# Designing a minibinder for an Exiguobacterium diguanylate cyclase domain

The target is a diguanylate cyclase domain-containing protein from an unclassified Exiguobacterium, possibly a single domain of it.

Target sequence: MFVIRRNKDFFTARSRAETITYAENVLLRLNDPFFFDSTAMQVTPSIGIARYPEDGRTTSLLLIRADEAMYTVKQEEKNAYRFK

Starting binder, 93 residues: MEEESEEERRRRRVEVFVDIVLIEFEDGKRLKLNLSLYVDDGGREYEFELEDAEFTYDPDDPESRAEALAEMISVIEELLRFAYEVVREIRRR

The predicted pose of the binder on its target:
């Protein structure tokens, strides 16, 4: 079982839950290979997510936080998403 | 002759790693999408970028969320097709 935890427990509302659902749908849609002229392109996504304001209050910081989360997933070579 | 069939099969499979950065802004209605594709075709590596795509959606409207997801998948697929065309050209040489 994989649980993503950050600074606050659960008072960041249904907006966070909907973002998680969105990321899960992206993973699901990319799970199967894409075919071009019978060539299989096997896709492995790594998704990093950042939200204003808990992950930062500027676009620059949000980009840094999301990129850090994405890179963590990539280093573990998992078909997954991650918040900061 | 058919030995190339095994080699063609190996060449047909391409590993693609997609880096996705999603940012939800204060208004809760925008997702910023940065994409990088890292393609590994039998040890030959290519990198492709699509930066700063933005998708607007109403987070409280399921139809709006579904449309944004579909648009994001479409953008990814277009980038994958471009990457395939580059791989195909290189393989022909």
């Amino acid at each position: 079982m994989f649980v993503i935890r950050r600074n606050k427990d659960f008072f960041t509302a249904r907006s966070r839950a909907e973002t998680i659902t969105y990321a899960e749908n992206v993973l699901l849609r990319l799970n199967d290979p894409f075919f071009f002229d019978s060539t299989a392109m096997q896709v492995t996504p790594s998704i990093g997510i950042a939200r204003y304001p808990e992950d930062g209050r500027t676009t620059s910081l949000l980009l840094i936080r999301a990129d850090e989360a994405m890179y963590t997933v990539k280093q573990e070579e998992k078909n997954a998403y991650r918040f900061k | 002759m058919e030995e190339e069939s095994e080699e063609e099969r190996r060449r047909r499979r391409v590993e693609v790693f997609v880096d996705i950065v999603l940012i939800e802004f204060e208004d809760g209605k925008r997702l910023k999408l940065n994409l990088s594709l890292y393609v590994d075709d039998g040890g030959r590596e290519y990198e492709f970028e699509l930066e700063d795509a933005e998708f607007t959606y109403d987070p409280d409207d399921p139809e709006s969320r579904a449309e944004a997801l579909a648009e994001m998948i479409s953008v990814i697929e277009e980038l994958l097709r471009f990457a395939y065309e580059v791989v195909r050209e290189i393989r022909r040489r």

The site centers on an exposed target strand running from about Ala40 to Ala50. The binder's first strand pairs with it through backbone hydrogen bonds, while the binder's second helix covers target Tyr22, Val26, Leu30, Phe34 and Phe36.

All structures and binding effects here are computed by a model, not measured. Each round changes binder residues in the baseline, the best design so far.

## Along the paired strand

Round 1: What does Arg12Asn + Ile20Leu do to the starting design?

Prediction: It destabilizes the complex, so the baseline stays. Asn12, in the first helix, keeps the backbone hydrogen bond to target Ala40. Leu20, in the strand, still pairs with target Ser46 and Gly48 and touches Ile47. These contacts do not explain the loss.

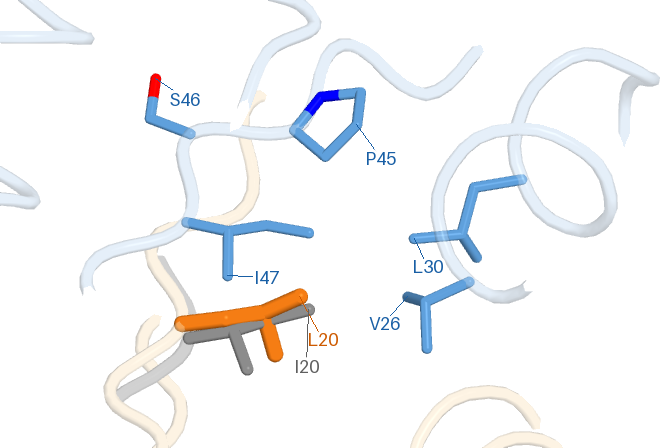
Ile20Leu near target Ser46 and Ile47, with the old side chain gray, the new one orange and target residues blue. Each close-up shows one of several predicted models, with close polar atoms joined by dashes; the discussion ignores those that don't recur across predictions.

Round 2: How does Glu24Phe + Glu26Asp fare?

Prediction: This is a far better predicted binder and becomes the baseline. Near the strand's end, Glu24 made hydrogen bonds to target Ser15 and Thr19 and a salt bridge to Arg51. Phe24 instead lies against target Thr19, Tyr22, Ile49 and Arg51, keeping the backbone pairing. Loop residue 26 trades contact with target Tyr52 for a hydrogen bond to Ser15. Burying a ring in this largely hydrophobic patch plausibly helps, though either change could contribute.

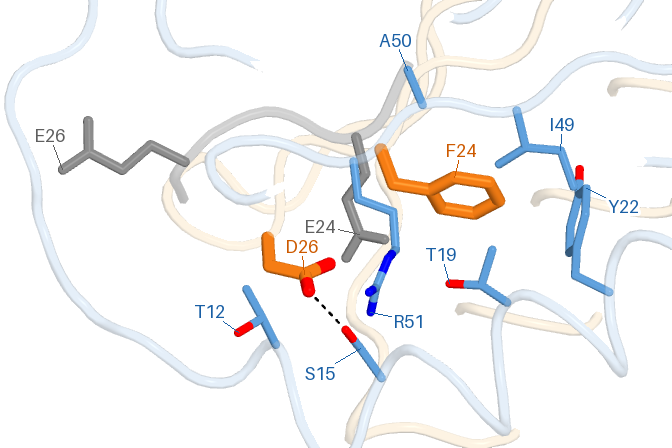
Glu24Phe + Glu26Asp among target Ser15, Thr19, Tyr22, Ile49 and Arg51.

Round 3: What follows from Phe17Trp + Asp27Thr + Arg30Trp?

Prediction: The complex is stabilized, and all three changes enter the baseline. Trp17 rests on target Thr44, as phenylalanine did. Thr27 only grazes target Tyr52, which aspartate leaned against, and position 30 has no lasting target contact before or after. The contacts leave the gain unexplained.

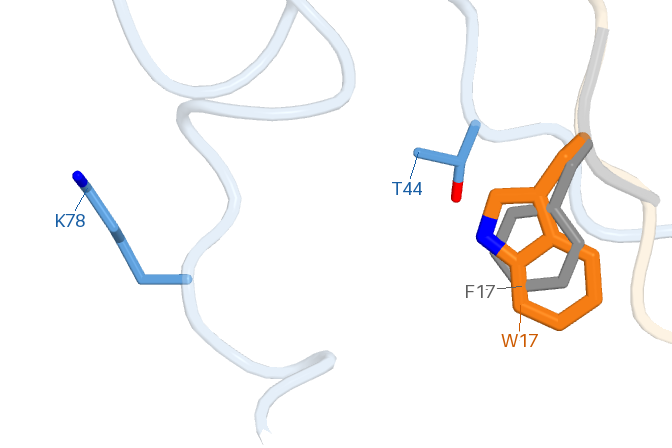
Phe17Trp beside target Thr44 and Lys78.

Round 4: What is the effect of Arg12Ile + Val21Thr?

Prediction: The complex is strongly destabilized, and the baseline stays. Thr21 retains valine's contact with target Ala66 and adds a hydrogen bond to Asp67. However, Ile12 loses target Ala40, and binder Val14 lets go of target Ala40, Met41 and Gln42. Fraying at the strand's start may outweigh the new bond.

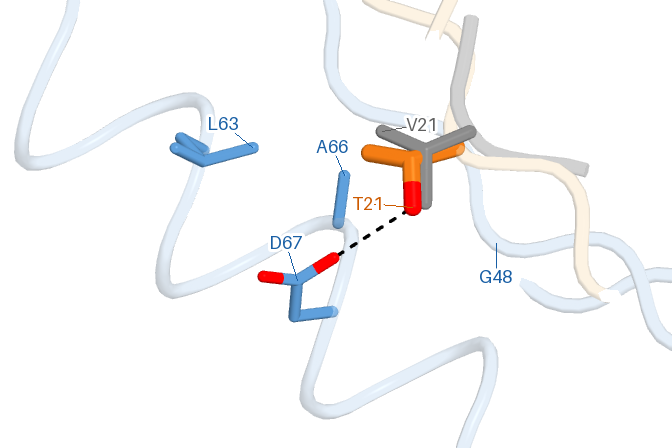
Val21Thr near target Ala66 and Asp67.

## The strand's end and the second helix

Round 5: How does Phe24Tyr + Asp26Trp compare?

Prediction: It is a much poorer predicted binder and is set aside. Tyr24 leaves target Thr19, Tyr22 and Ile49 for Ser15. In the current baseline, Asp26 forms salt bridges with target Arg16 and Arg51; uncharged Trp26 cannot, and meets target Phe11 instead. Lost packing and lost charge pairing could both matter.

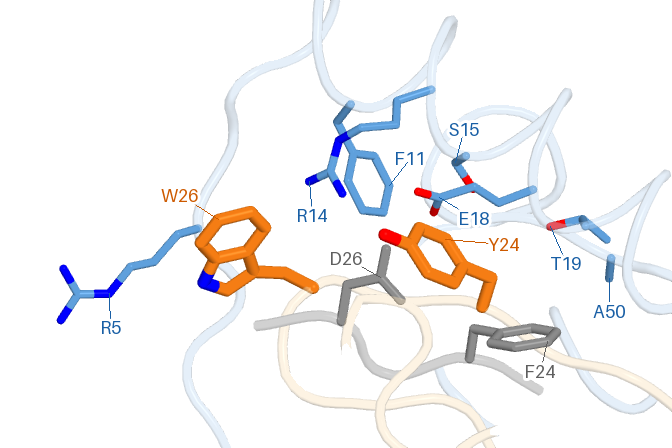
Phe24Tyr + Asp26Trp near target Phe11, Ser15 and Thr19.

Round 6: What happens with Leu69Phe + Tyr84Val?

Prediction: These helix changes sharply destabilize the complex and are dropped. Phe69 still touches target Tyr22, Asn25 and Val26, but loses the backbone hydrogen bond to Tyr22. Tyr84 covered target Phe36, Asp37, Thr39 and Met41 and hydrogen-bonded to Asp37. Val84 reaches only Met41, so it probably leaves this surface underfilled.

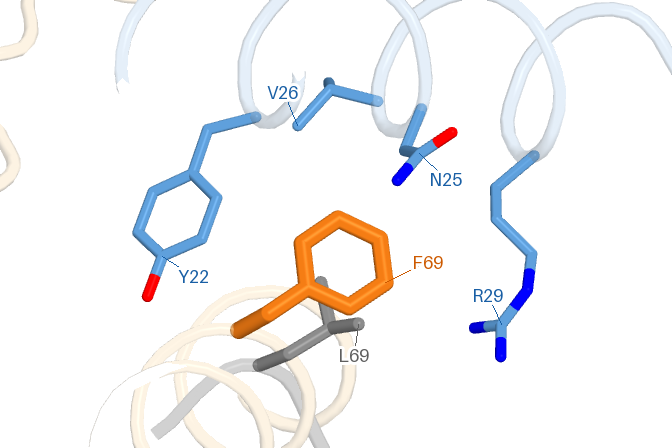
Leu69Phe against target Tyr22, Asn25 and Val26.

Round 7: Where does Leu22Gln + Arg88Met lead?

Prediction: To a far poorer predicted binder, so the baseline stands. In the strand, Gln22 loses leucine's contact with target Tyr22 and its backbone bond to Ala50, perhaps because a polar amide suits these hydrophobic surroundings badly. On the helix, neutral Met88 gives up the salt bridge to target Asp37.

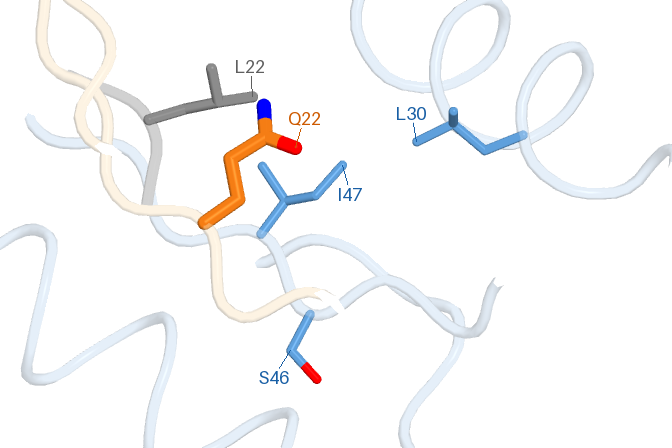
Leu22Gln near target Leu30, Ser46 and Ile47, with the old binder overlaid on the new pose.

## The strand's middle and its neighbors

Round 8: What does Ile20Ala + Asp26Met do?

Prediction: It greatly destabilizes the complex and is not kept. Ala20 preserves backbone pairing but is apparently too short to reach target Ile47. Met26 replaces the arginine salt bridges with glancing contacts to target Phe11 and Tyr52. The binder shifts, and the strand's start comes unpaired.

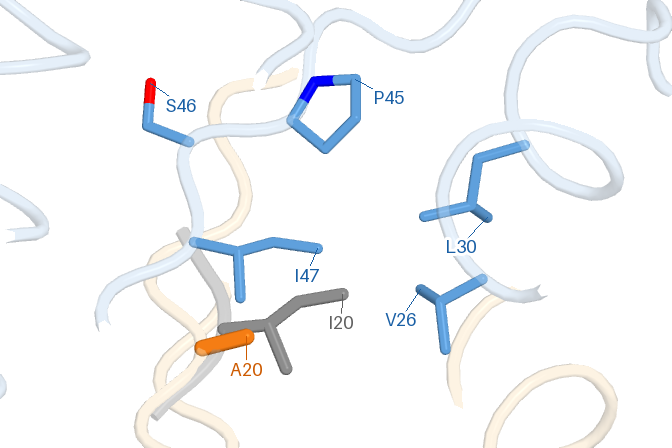
Ile20Ala near target Pro45, Ser46 and Ile47.

Round 9: How about Arg12Glu + Ile20Pro + Asp26Asn?

Prediction: The design is a much poorer predicted binder and is discarded. Proline lacks a backbone NH, consistent with Pro20 losing the bond to target Gly48; it moves from Ile47 to Val43 and Pro45 as the binder shifts. Glu12 loses target Ala40. Asn26 hydrogen-bonds to the backbone of target Tyr52 but forms no salt bridges.

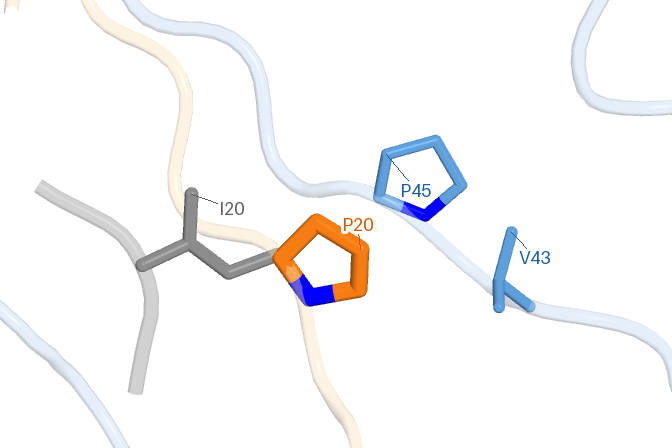
Ile20Pro beside target Val43 and Pro45, with the old binder overlaid on the new pose.

Round 10: What comes of Val16Ala + Leu22Phe + Arg65Gln?

Prediction: The complex is heavily destabilized, leaving the baseline in place. Ala16 loses valine's contact with target Val43 and its backbone bond to Gln42. Phe22 exchanges target Tyr22 for Ala23, Val26, Ile47 and Ile49, while Gln65, on the helix, leaves target Glu18. Broader hydrophobic contact at one position does not guarantee an overall gain.

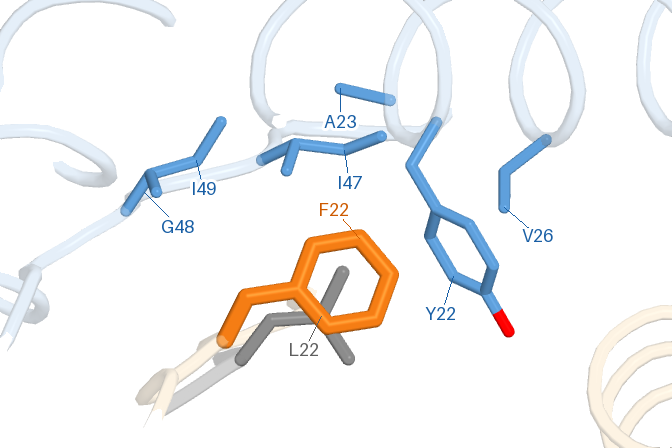
Leu22Phe among target Ala23, Val26, Ile47 and Ile49.

Round 11: How does Val16Glu + Leu69Phe fare?

Prediction: This far poorer predicted binder is also dropped. Phe69 keeps leucine's contacts this time. Glu16 still touches target Met41 and Val43 but loses the backbone bond to Gln42, and the binder shifts. A charge between those hydrophobic side chains is probably costly, though Phe69 may share responsibility.

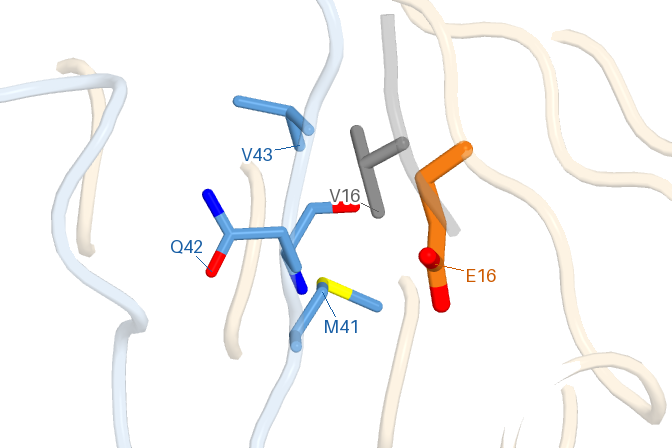
Val16Glu beside target Met41, Gln42 and Val43.

## The two ends of the interface

Round 12: What is the effect of Arg12Leu + Val14Arg + Ala53Val?

Prediction: They strongly destabilize the complex, and none is retained. Val14 paired with target Ala40 and Gln42 and nestled against Met41; Arg14 merely brushes target Thr39 and Met41. Leu12 loses target Ala40, and position 53 stays clear of the target. An unpaired strand start is a likely cause.

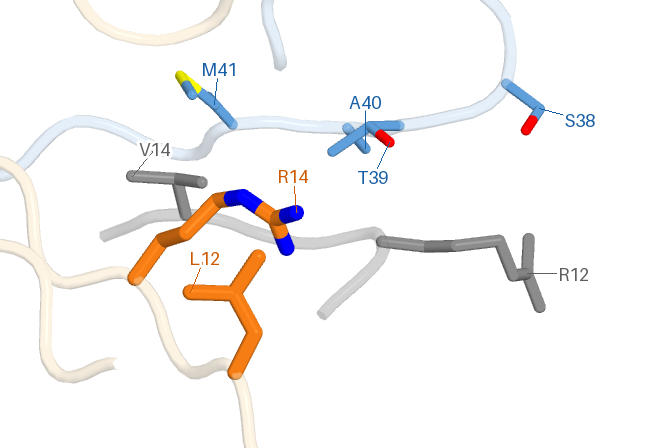
Val14Arg + Arg12Leu near target Thr39, Ala40 and Met41.

Round 13: What follows from Thr27Arg + Ala83Glu?

Prediction: A much poorer predicted binder, so the baseline holds. Thr27 and Ala83 only skimmed target Tyr52 and Met41, respectively, and neither replacement makes steady contact. Binder Asp26 loses its salt bridge to target Arg51, hinting at an indirect effect, but the contacts hardly explain so large a drop.

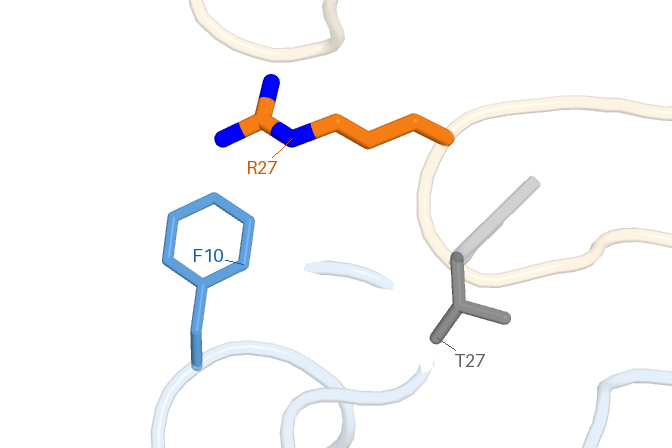
Thr27Arg near target Phe10, with the old binder overlaid on the new pose.

Round 14: How does Val14Ile + Phe24Tyr compare?

Prediction: The complex is greatly destabilized, and both changes are dropped. Ile14 keeps valine's contacts and adds target Thr39. Tyr24 touches target Arg51 but again leaves Thr19, Tyr22 and Ile49. This repeat suggests that the patch accommodates the added hydroxyl poorly, although tyrosine is never tried alone.

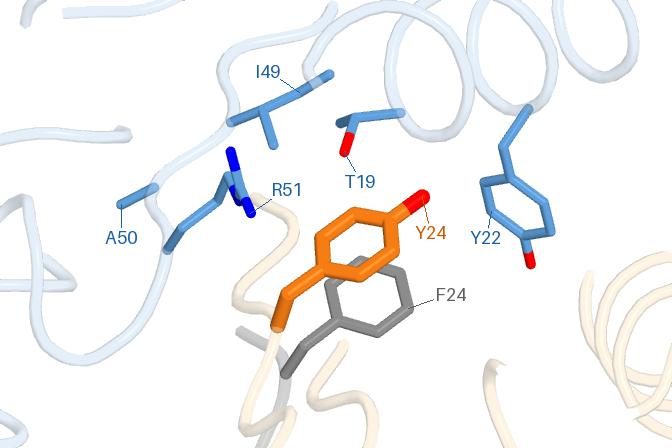
Phe24Tyr near target Thr19, Tyr22, Ile49 and Arg51.

Round 15: What happens with Phe24Ile + Leu69Phe + Arg91Glu?

Prediction: The result is a far poorer predicted binder and is not adopted. Ile24 touches target Thr19 and Ile49 but misses Tyr22, perhaps lacking the ring's reach. Phe69 loses the backbone bond to target Tyr22, Glu91 gives up a faint contact with target Thr39, and the binder shifts.

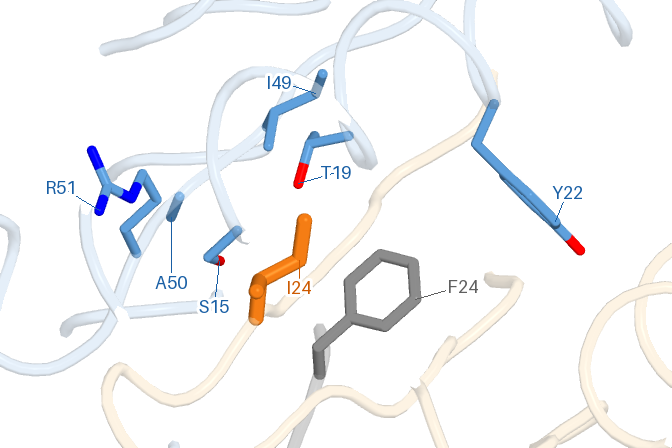
Phe24Ile near target Thr19, Tyr22 and Ile49.

Round 16: What does Arg12Leu + Asp26Gln do?

Prediction: It sharply destabilizes the complex, and the baseline stays. Neutral Gln26 trades the salt bridges with target Arg16 and Arg51 for contact with Phe11. Leu12 loses target Ala40, binder Val14 detaches, and the pose moves. Both ends of the strand appear less well anchored.

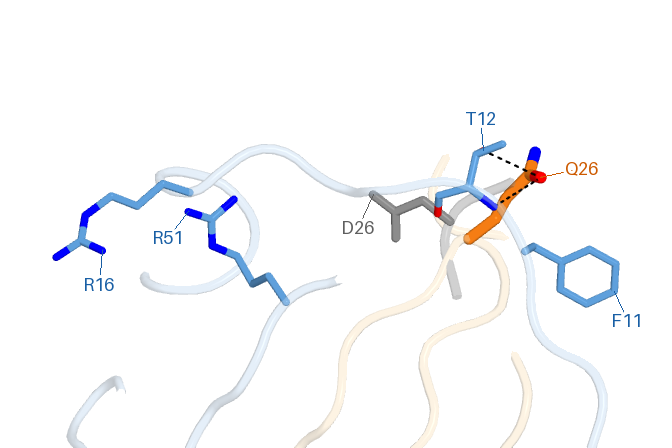
Asp26Gln near target Phe11, Arg16 and Arg51.

## What the target wants

The best design comes from round 3 and carries Phe17Trp + Glu24Phe + Glu26Asp + Asp27Thr + Arg30Trp. It is a far better predicted binder than the start, with a confidently modelled interface.

Final binder: MEEESEEERRRRRVEVWVDIVLIFFDTGKWLKLNLSLYVDDGGREYEFELEDAEFTYDPDDPESRAEALAEMISVIEELLRFAYEVVREIRRR

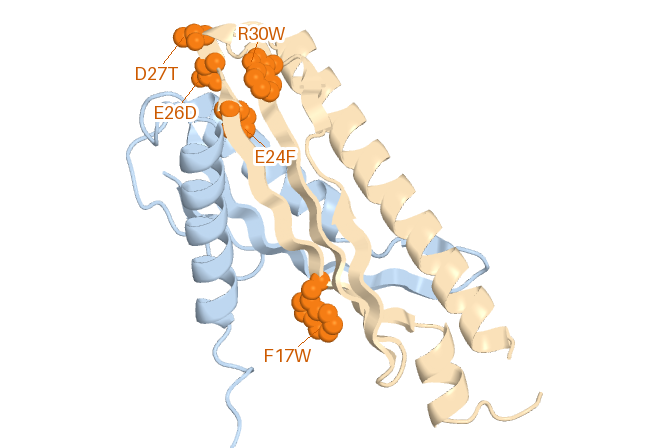
The final complex, with the target pale blue, the binder pale orange and side chains that differ from the start as orange spheres.

Every round combines changes, so preferences at single positions are inferences. The predictions favor continuous backbone pairing from target Ala40 to Tyr52, supported by hydrophobic binder side chains: Val14 and Val16 by target Met41, Ile20 by target Ile47, and Leu22 by target Tyr22. At the strand's end, they favor phenylalanine at 24 against target Thr19, Tyr22 and Ile49, and a short acid at 26 facing target Arg16 and Arg51.

On the helix, they favor keeping Leu69 by target Tyr22 and Val26, a large hydrogen-bonding aromatic at 84 by target Phe36 and Asp37, and a positive charge at 88 for Asp37.

They disfavor charged or polar replacements at the strand's hydrophobic positions, alanine at 16 or 20, proline at 20, tyrosine or isoleucine at 24, neutral residues at 26 and phenylalanine at 69. Designs that replace Arg12 or loosen the pairing near target Ala40 are consistently poorer predicted binders.